# Design review of an antibody Fv against ferrous iron transport protein A

The target was ferrous iron transport protein A from Bacillota, a small protein associated with bacterial iron uptake.

Target sequence: MEGAKMPLRMAPLGEEVEIRRLAADEKVKRHLENLGLAVGQRVTVLSAEGGAVILRVKDGRMALDRQMSAGIFI

Starting Fv: VH: EVTLKESGPALVKPTQTLTLTCTFSGFSGPPSDIKAGWIRQPPGKALEWLANILKKDKKIYNPSLKNRLTISKDTSKNQVVLTMTNMDPVDTATYYCARIYHKLLDVWGQGTMVTVSS VL: DIQMTQSPSSLSASVGDRVTITCLASEDIDLLIAWYQQKPGKAPKLLIYANSYLFSGVPSRFSGSGSGTDYTLTISSLQPEDFATYYCQQDYRGRLTFGGGTKVEIK

In silico complex, binder last:
């Protein structure tokens, strides 16, 4: 199974998954990395309704809009 | 390579409880990481999802059948078990188990035909 | 919950034809649709996931498209092994529903 082609929105809610690829232009990629969403980081999707994705990363939560989440692969 | 096989009775009488077992072969992770779903298909009809069991024993049921279904894992045997109470002739179907990988049903068993008849 | 209305329920086609199959979701499912192929007496096989991604080993003549509530499976040049029943399936909130199926038959 090719984890590098599994978009973040395919993660089951509440399950910890690992970021395996960031497929975005360099500006967006750097922004995601500055938020702590680098390759190798483990995240949990808490909500994905309305096009926004709410993530748990360690002790913090963050919201990604559809454009930012679309470049994250697990 | 993971393969799945369903087992259980071919014939069940109305009102009885059906117990089906899905056995995982070739699975290399911890047995508690097994994720599986059950899907049925009446002869000549569409697929109908029944239940999923996920990591941390999270269970999700088809709401129209929720009161009749129980899904569980037997981690000592790499098995997922489905029980369905109060069987009726309309429940006659082929019952499949499938592996869940993320949100995918990517590996399916061959299915087992269950007939509900007096 | 979320209903998937699949059309047509059956179609007849010849080898080489372009075939399209449509699924309408009762609400926006955000591309979280999968497509399956099933031959008589066999379990379904996954073809496409997340709307447009081909599952491993699936020929490139299969493609998925759509957004929101409207989704389409296309077979660009039908082959003899493609005569089967096709199902769409959503998993937007963890409760799965399948479309009613489309039987693709030899004309």
């Amino acid at each position: 199974m090719e984890g590098a082609k599994m978009p973040l929105r395919m993660a089951p809610l509440g399950e910890e998954v690992e970021i395996r690829r960031l497929a975005a232009d360099e500006k967006v990629k750097r922004h995601l990395e500055n938020l702590g969403l680098a390759v190798g980081q483990r995240v949990t999707v808490l909500s994905a309704e309305g096009g926004a994705v709410i993530l748990r990363v360690k002790d913090g939560r963050m919201a990604l809009d559809r454009q930012m989440s679309a470049g994250i692969f697990i | 390579e993971v393969t799945l096989k369903e087992s259980g009775p071919a014939l069940v009488k109305p009102t009885q409880t059906l117990t089906l077992t899905c056995t995982f072969s070739g699975f290399s992770g911890p047995p508690s990481d097994i994720k599986a779903g059950w899907i049925r298909q009446p002869p000549g009809k569409a697929l109908e999802w029944l239940a999923n069991i996920l990591k941390k024993d999270k269970k999700i049921y088809n709401p129209s059948l929720k009161n009749r279904l129980t899904i569980s894992k037997d981690t000592s045997k790499n098995q997922v078990v489905l029980t369905m109470t109060n069987m009726d002739p309309v429940d006659t179907a082929t019952y499949y188990c499938a592996r869940i990988y993320h949100k995918l049903l990517d590996v399916w068993g061959q299915g087992t035909m269950v007939t509900v008849s007096s | 919950d979320i209903q998937m209305t699949q059309s047509p329920s059956s179609l007849s086609a010849s080898v080489g034809d372009r075939v399209t199959i449509t699924c309408l979701a009762s609400e926006d499912i955000d591309l979280l649709i999968a497509w399956y192929q099933q031959k008589p007496g066999k379990a379904p096989k996954l073809l496409i996931y997340a709307n447009s991604y081909l599952f491993s080993g699936v020929p490139s003549r299969f493609s998925g498209s759509g957004s929101g509530t409207d989704y389409t499976l296309t077979i660009s040049s039908l082959q003899p092994e493609d005569f089967a029943t096709y199902y769409c399936q959503q998993d937007y909130r963890g409760r799965l529903t399948f479309g009613g199926g489309t039987k693709v038959e030899i004309k």

The site lay mostly in loops. It comprised a nonpolar patch around Met6, Pro7, Met10, Phe73 and Ile74, the basic helix residues Arg9 and Arg66, and the acidic Glu15 and Glu49.

All structures were computer models, and effects on binding were predicted from them rather than measured. Antibody residues carry H: for the heavy chain or L: for the light chain and are numbered sequentially along each sequence shown; target residues have no prefix. Each mutant was built on, and compared with, the current lead.

## The CDR-L2 region and CDR-L3

The first mutant combined L:tyrosine 49 to asparagine with L:serine 56 to threonine, and predicted affinity fell. The framework residue L:Tyr49 had rested against Met6 and Met10 and hydrogen-bonded to the Lys5 backbone, whereas L:Ser56 only grazed Glu2. Loss of the ring was the likelier cause, but the mutant could not be placed reliably on the target.

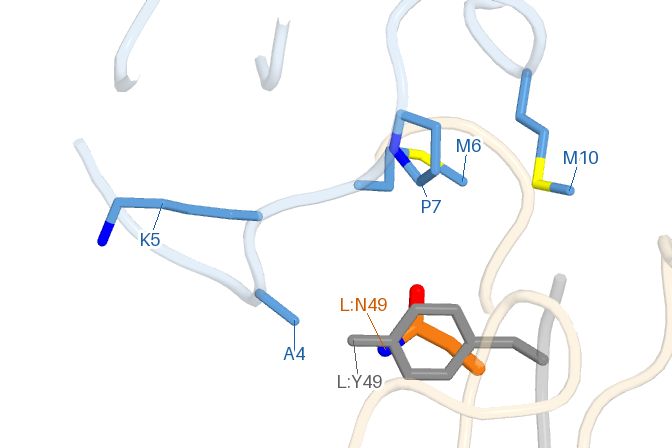
L:tyrosine 49 to asparagine, with the old side chain gray, the new one orange, and target residues including Lys5, Met6 and Met10 blue. These views use one predicted model apiece and draw its polar contacts as dashes; the text counts only contacts that most of the models share.

With L:alanine 50 to glycine and L:serine 56 to aspartate, predicted affinity was about the same. L:Asp56 formed a salt bridge with Lys5, but glycine gave up most of the alanine's contact with Pro7 and Met10, and H:Lys103 lost its backbone hydrogen bond to Met10. Gains and losses may have cancelled, and neither substitution was kept.

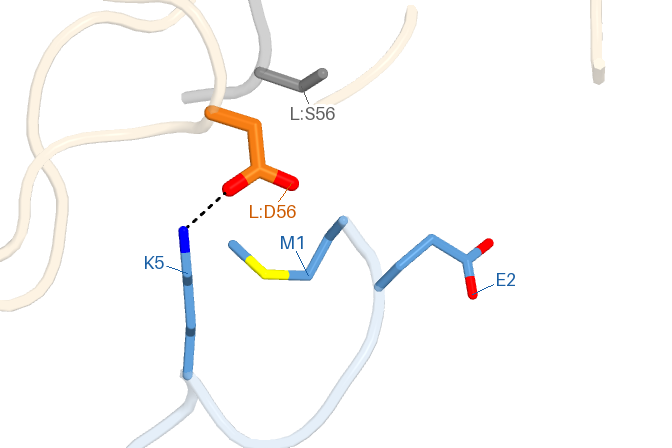
L:serine 56 to aspartate, with Met1, Glu2 and Lys5.

Changing L:arginine 93 to histidine left predicted affinity essentially unchanged. The arginine's salt bridge with Glu49 gave way to a glancing contact, and H:Asp106 parted from Met1. The charge pair therefore seemed dispensable, as surface salt bridges often are.

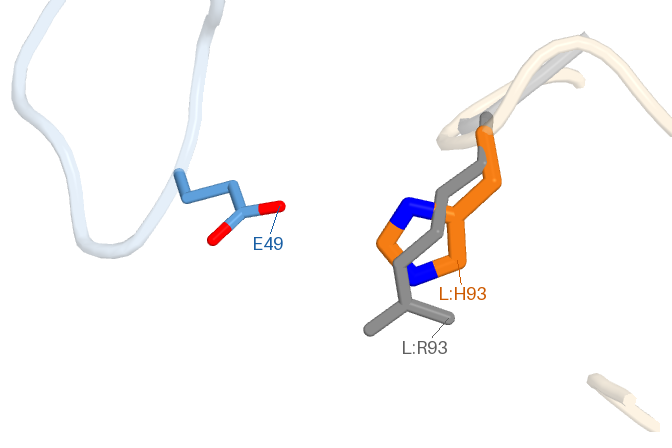
L:arginine 93 to histidine, with Glu49.

The next mutant carried L:tyrosine 49 to isoleucine, L:tyrosine 53 to glutamate and L:arginine 93 to serine, and its predicted affinity was lower. L:Ile49 retained Met6 but lost Met10 and the Lys5 hydrogen bond, L:Glu53 retained Pro7 but lost Phe73, and L:Ser93 made no lasting contact. Thinner cover of the nonpolar patch was a plausible cause, though no substitution was isolated.

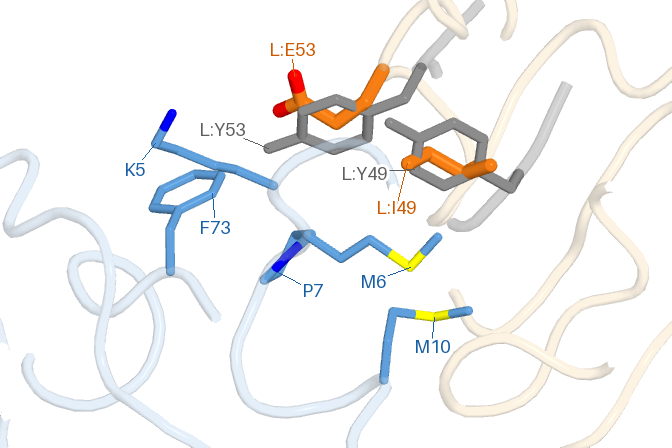
L:tyrosine 49 to isoleucine and L:tyrosine 53 to glutamate, with Met6, Pro7, Met10 and Phe73.

On its own, L:arginine 93 to tyrosine lowered predicted affinity. The Glu49 salt bridge and the contact between H:Asp106 and Met1 disappeared. Histidine had shed both without penalty, so those losses did not explain the result. The starting Fv remained the current lead.

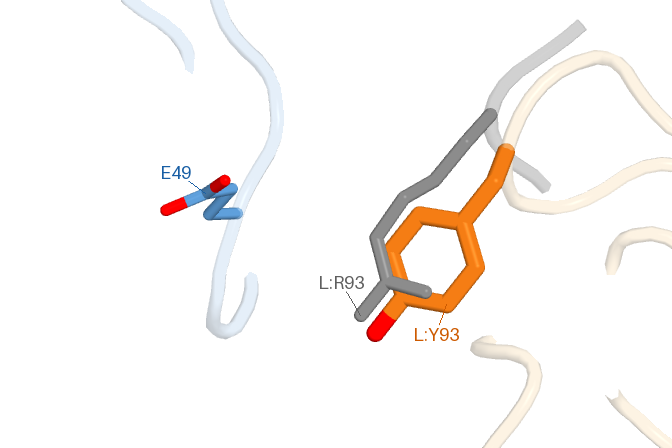
L:arginine 93 to tyrosine, with Glu49.

## The heavy-chain loops and CDR-L1

When H:lysine 55 to leucine was paired with H:histidine 102 to phenylalanine, predicted affinity rose. In CDR-H3, H:Phe102 kept the histidine's contacts with Met6 and Ile74 and added Met10, as might be expected of a more hydrophobic ring. In CDR-H2, H:Leu55 lay against Glu15 as the lysine had. Elsewhere, L:Asp30 gained a salt bridge with Arg9. The credit could not be divided, and both substitutions entered the current lead.

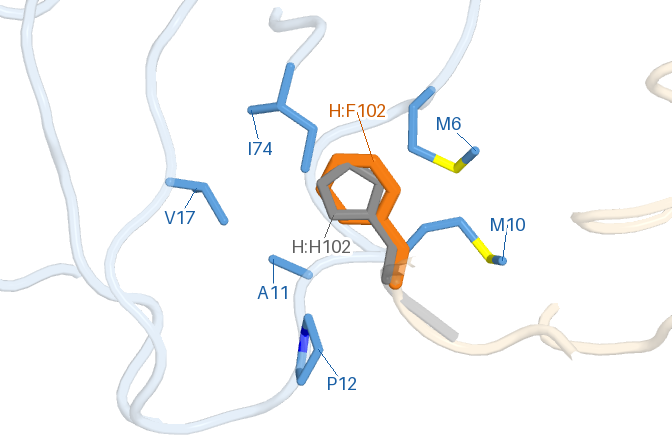
H:histidine 102 to phenylalanine, with Met6, Met10 and Ile74.

The CDR-L1 substitution L:isoleucine 29 to asparagine gave higher predicted affinity and was carried forward. Neither residue engaged the target consistently, although H:Lys103 acquired a hydrogen bond to the Arg9 backbone. An indirect effect on loop shape was possible, but the contacts left the cause open.

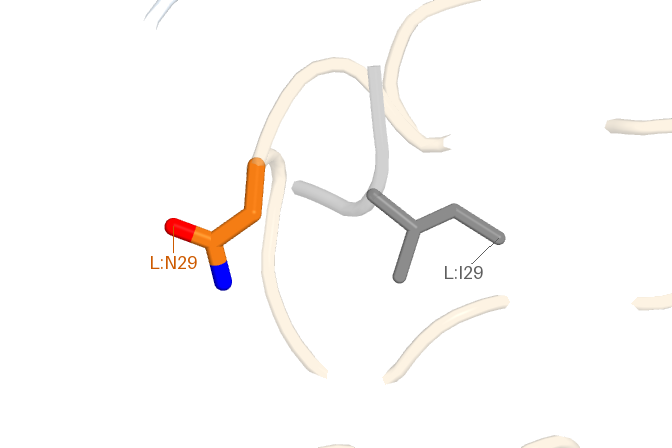
L:isoleucine 29 to asparagine, with no target residue near enough to draw.

After L:leucine 32 to methionine, predicted affinity held steady. The longer, more flexible side chain preserved contact with Arg9 and Met10 and also reached Pro7. That extra reach apparently counted for little, and the current lead kept leucine.

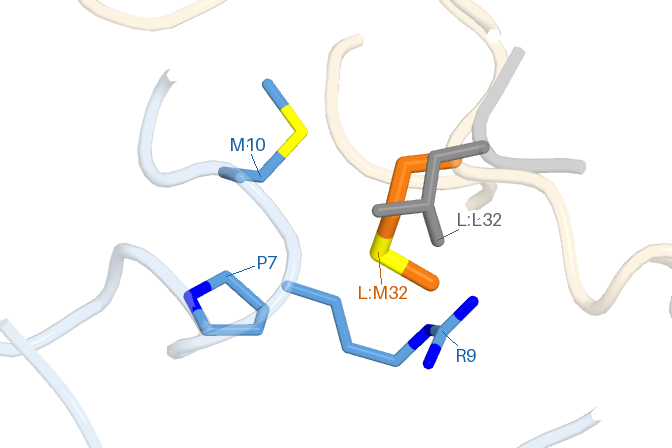
L:leucine 32 to methionine, with Pro7, Arg9 and Met10.

Changing H:lysine 103 to arginine made no appreciable difference to predicted affinity. Arginine maintained the Arg9 hydrogen bond, added a backbone bond to Met10 and spread onto Ala11 and Pro12. However, H:Lys58 lost its bond to the Leu13 backbone and L:Ala50 left Pro7, perhaps offsetting those gains. Lysine stayed.

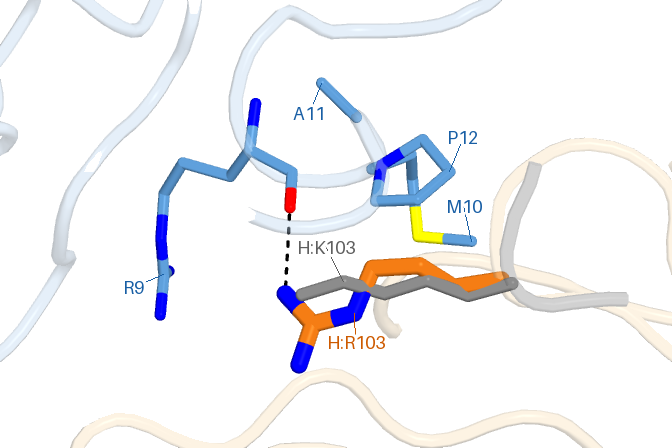
H:lysine 103 to arginine, with Arg9, Met10, Ala11 and Pro12.

## CDR-H3 and the light-chain loops around the nonpolar patch

For H:tyrosine 101 to histidine together with L:tyrosine 53 to histidine, predicted affinity was far lower. H:Tyr101 had leaned on Met1 and Met6, and its replacement held neither. L:Tyr53 had covered Pro7 and Phe73, which histidine merely brushed. The smaller, more polar rings probably suited this surface poorly, though their separate effects were unknown.

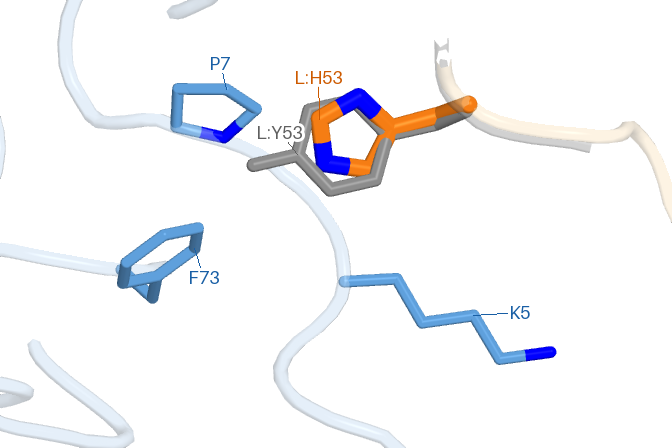
L:tyrosine 53 to histidine, with Lys5, Pro7 and Phe73.

Another mutant brought together H:phenylalanine 102 to aspartate, H:lysine 103 to tyrosine and L:arginine 93 to tyrosine; predicted affinity fell sharply. No dependable model of the complex emerged, so the new contacts were unknown. A carboxylate would be costly to bury where phenylalanine had met Met6, Met10 and Ile74. Still, L:Tyr93 had already been unfavorable alone, and replacing H:Lys103 beside Arg9 and Met10 may also have contributed.

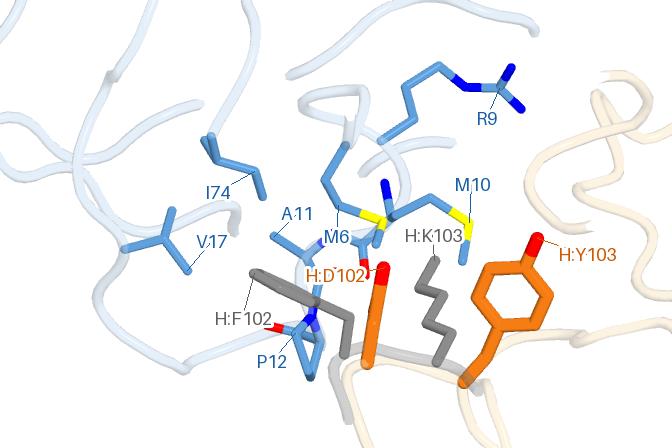
H:phenylalanine 102 to aspartate and H:lysine 103 to tyrosine, overlaid on the earlier design's pose, with Met6, Arg9, Met10 and Ile74.

With L:leucine 32 to methionine, L:serine 52 to lysine and L:arginine 93 to asparagine, predicted affinity rose, and all three joined the current lead. L:Met32 again reached Pro7, L:Asn93 replaced the Glu49 salt bridge with a hydrogen bond, and L:Lys52, like the serine, had no stable partner on the target.

Contacts also shifted along CDR-L1. L:Asp28 took over the Arg66 salt bridge from L:Asp30, while L:Asn29 now hydrogen-bonded to the Gly50 backbone and, through its own backbone, to Arg9. This network may have supplied the gain. Methionine alone had been neutral, and no single substitution could be credited.

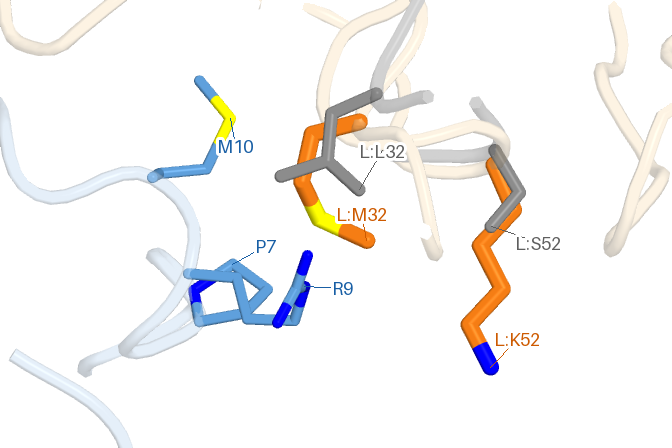
L:leucine 32 to methionine and L:serine 52 to lysine, with Pro7, Arg9 and Met10.

## The Glu15 edge and the central patch

Combining H:lysine 35 to phenylalanine, H:leucine 55 to phenylalanine and L:tyrosine 53 to threonine sent predicted affinity steeply down. In the current lead, H:Lys35 of CDR-H1 formed a salt bridge with Glu15, H:Leu55 lay against that same glutamate, and L:Tyr53 covered Lys5 and Pro7. Bulky rings beside an acid deprived of its partner were a reasonable suspect, as was the missing tyrosine, but the mutant's placement was too uncertain to tell.

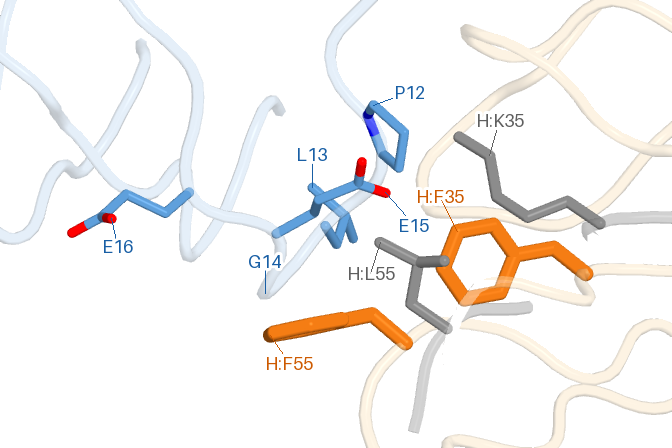
H:leucine 55 to phenylalanine and H:lysine 35 to phenylalanine, with the target segment from Pro12 to Glu16.

A mutant bearing H:lysine 35 to threonine, H:phenylalanine 102 to tryptophan and L:aspartate 30 to methionine had much lower predicted affinity. Threonine let go of Glu15, and L:Met30 kept the aspartate's other contacts but could not form its salt bridge with Arg9. Tryptophan reached Ala11, Pro12 and Val17 at the expense of Met10. The lost charge pairs, the larger ring, or both could have been responsible.

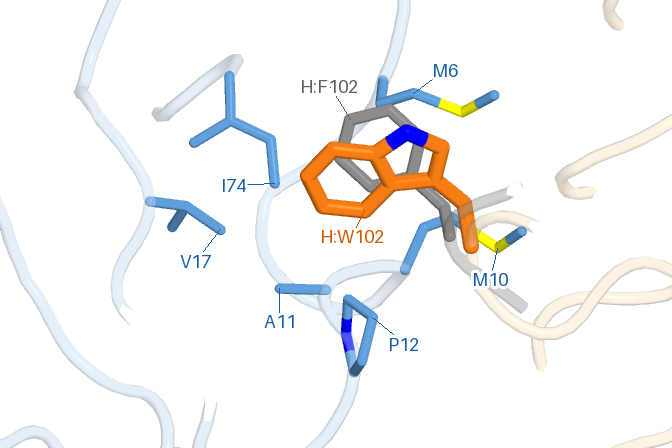
H:phenylalanine 102 to tryptophan, with Met6, Met10, Ala11, Pro12, Val17 and Ile74.

Pairing H:lysine 103 to glutamate with L:asparagine 93 to valine produced a large fall in predicted affinity. Lysine had hydrogen-bonded to the Arg9 backbone and asparagine to Glu49, and neither replacement side chain would ordinarily donate such a bond. This explanation remained tentative because the complex could not be modelled with confidence.

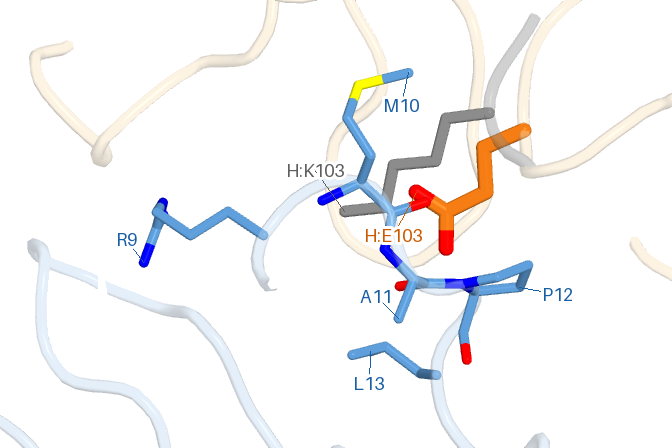
H:lysine 103 to glutamate, overlaid on the earlier design's pose, with the target segment from Arg9 to Leu13.

Following L:tyrosine 49 to valine and L:tyrosine 53 to asparagine, predicted affinity was lower. Valine scarcely reached Met6, and asparagine lost the tyrosine's hold on Lys5 and Pro7. Together with the earlier mutants, this suggested that the patch favored large rings here, although neither tyrosine was ever changed alone.

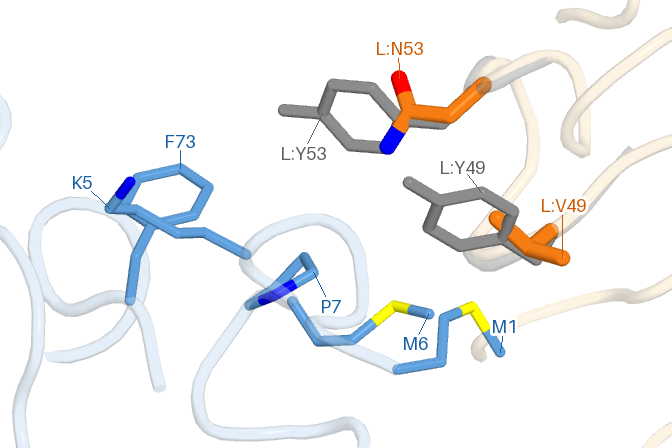
L:tyrosine 49 to valine and L:tyrosine 53 to asparagine, with Lys5, Met6, Pro7 and Phe73.

## CDR-L1 and the target's arginines

The reversion of L:asparagine 29 to isoleucine lowered predicted affinity greatly. The hydrogen bonds to Arg9 and Gly50 vanished, and the disturbance extended to the heavy chain: H:Phe102 left Met10, while H:Lys58 and H:Lys103 lost their bonds to the target backbone. Asparagine had now been favored in both directions, possibly because it supported a loop shape that helped seat the whole Fv.

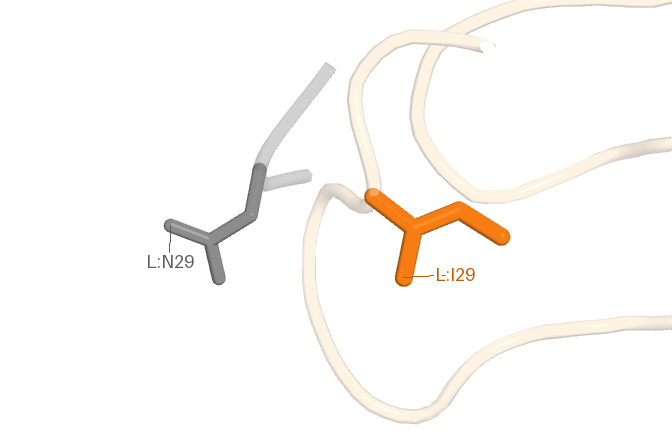
L:asparagine 29 to isoleucine, with the old binder overlaid on the new pose and no target residue near enough to draw.

Lengthening L:aspartate 28 to glutamate reduced predicted affinity. The new side chain did not sustain the Arg66 salt bridge, which passed back to L:Asp30, and L:Met32 slipped off Pro7. Since the charge was unchanged, side-chain geometry probably made the difference.

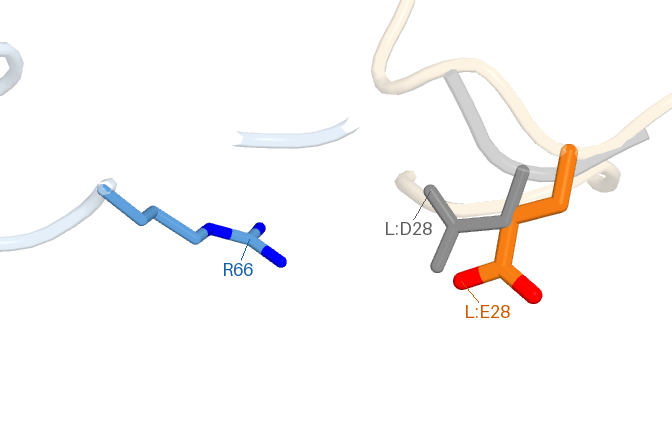
L:aspartate 28 to glutamate, with Arg66.

## The whole interface

The best design carried H:Leu55, H:Phe102, L:Asn29, L:Met32, L:Lys52 and L:Asn93. Its predicted affinity was far higher than that of the starting Fv, and its interface was modelled with confidence.

Final Fv: VH: EVTLKESGPALVKPTQTLTLTCTFSGFSGPPSDIKAGWIRQPPGKALEWLANILLKDKKIYNPSLKNRLTISKDTSKNQVVLTMTNMDPVDTATYYCARIYFKLLDVWGQGTMVTVSS VL: DIQMTQSPSSLSASVGDRVTITCLASEDNDLMIAWYQQKPGKAPKLLIYANKYLFSGVPSRFSGSGSGTDYTLTISSLQPEDFATYYCQQDYNGRLTFGGGTKVEIK

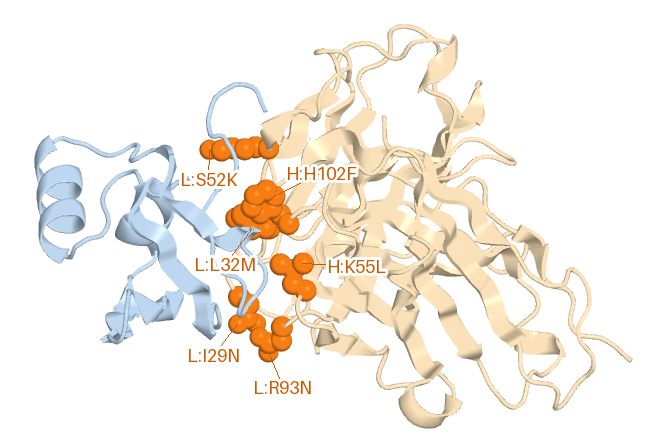
The final complex, with the target pale blue, the binder pale orange and side chains that differ from the start as orange spheres.

At the center of the site, the predictions favored hydrophobic cover: H:Phe102 against Met6, Met10 and Ile74, L:Tyr49 over Met6, and L:Tyr53 over Lys5 and Pro7, supported by H:Leu104, L:Ala50 and leucine or methionine at L:32. Around it they favored well-placed polar groups: short acids at L:28 and L:30 facing Arg66 and Arg9, lysine at H:35 facing Glu15, and lysine or arginine at H:103 for the Arg9 backbone. Asparagine at L:29 had the clearest individual support, while L:93 did not need a positive charge opposite Glu49.

Single substitutions argued against isoleucine at L:29, glutamate at L:28 and tyrosine at L:93. Less directly, predictions for the combined mutants argued against shrinking the tyrosines at L:49, L:53 and H:101, placing acids at H:102 or H:103, and removing the charged partners of Glu15 and Arg9.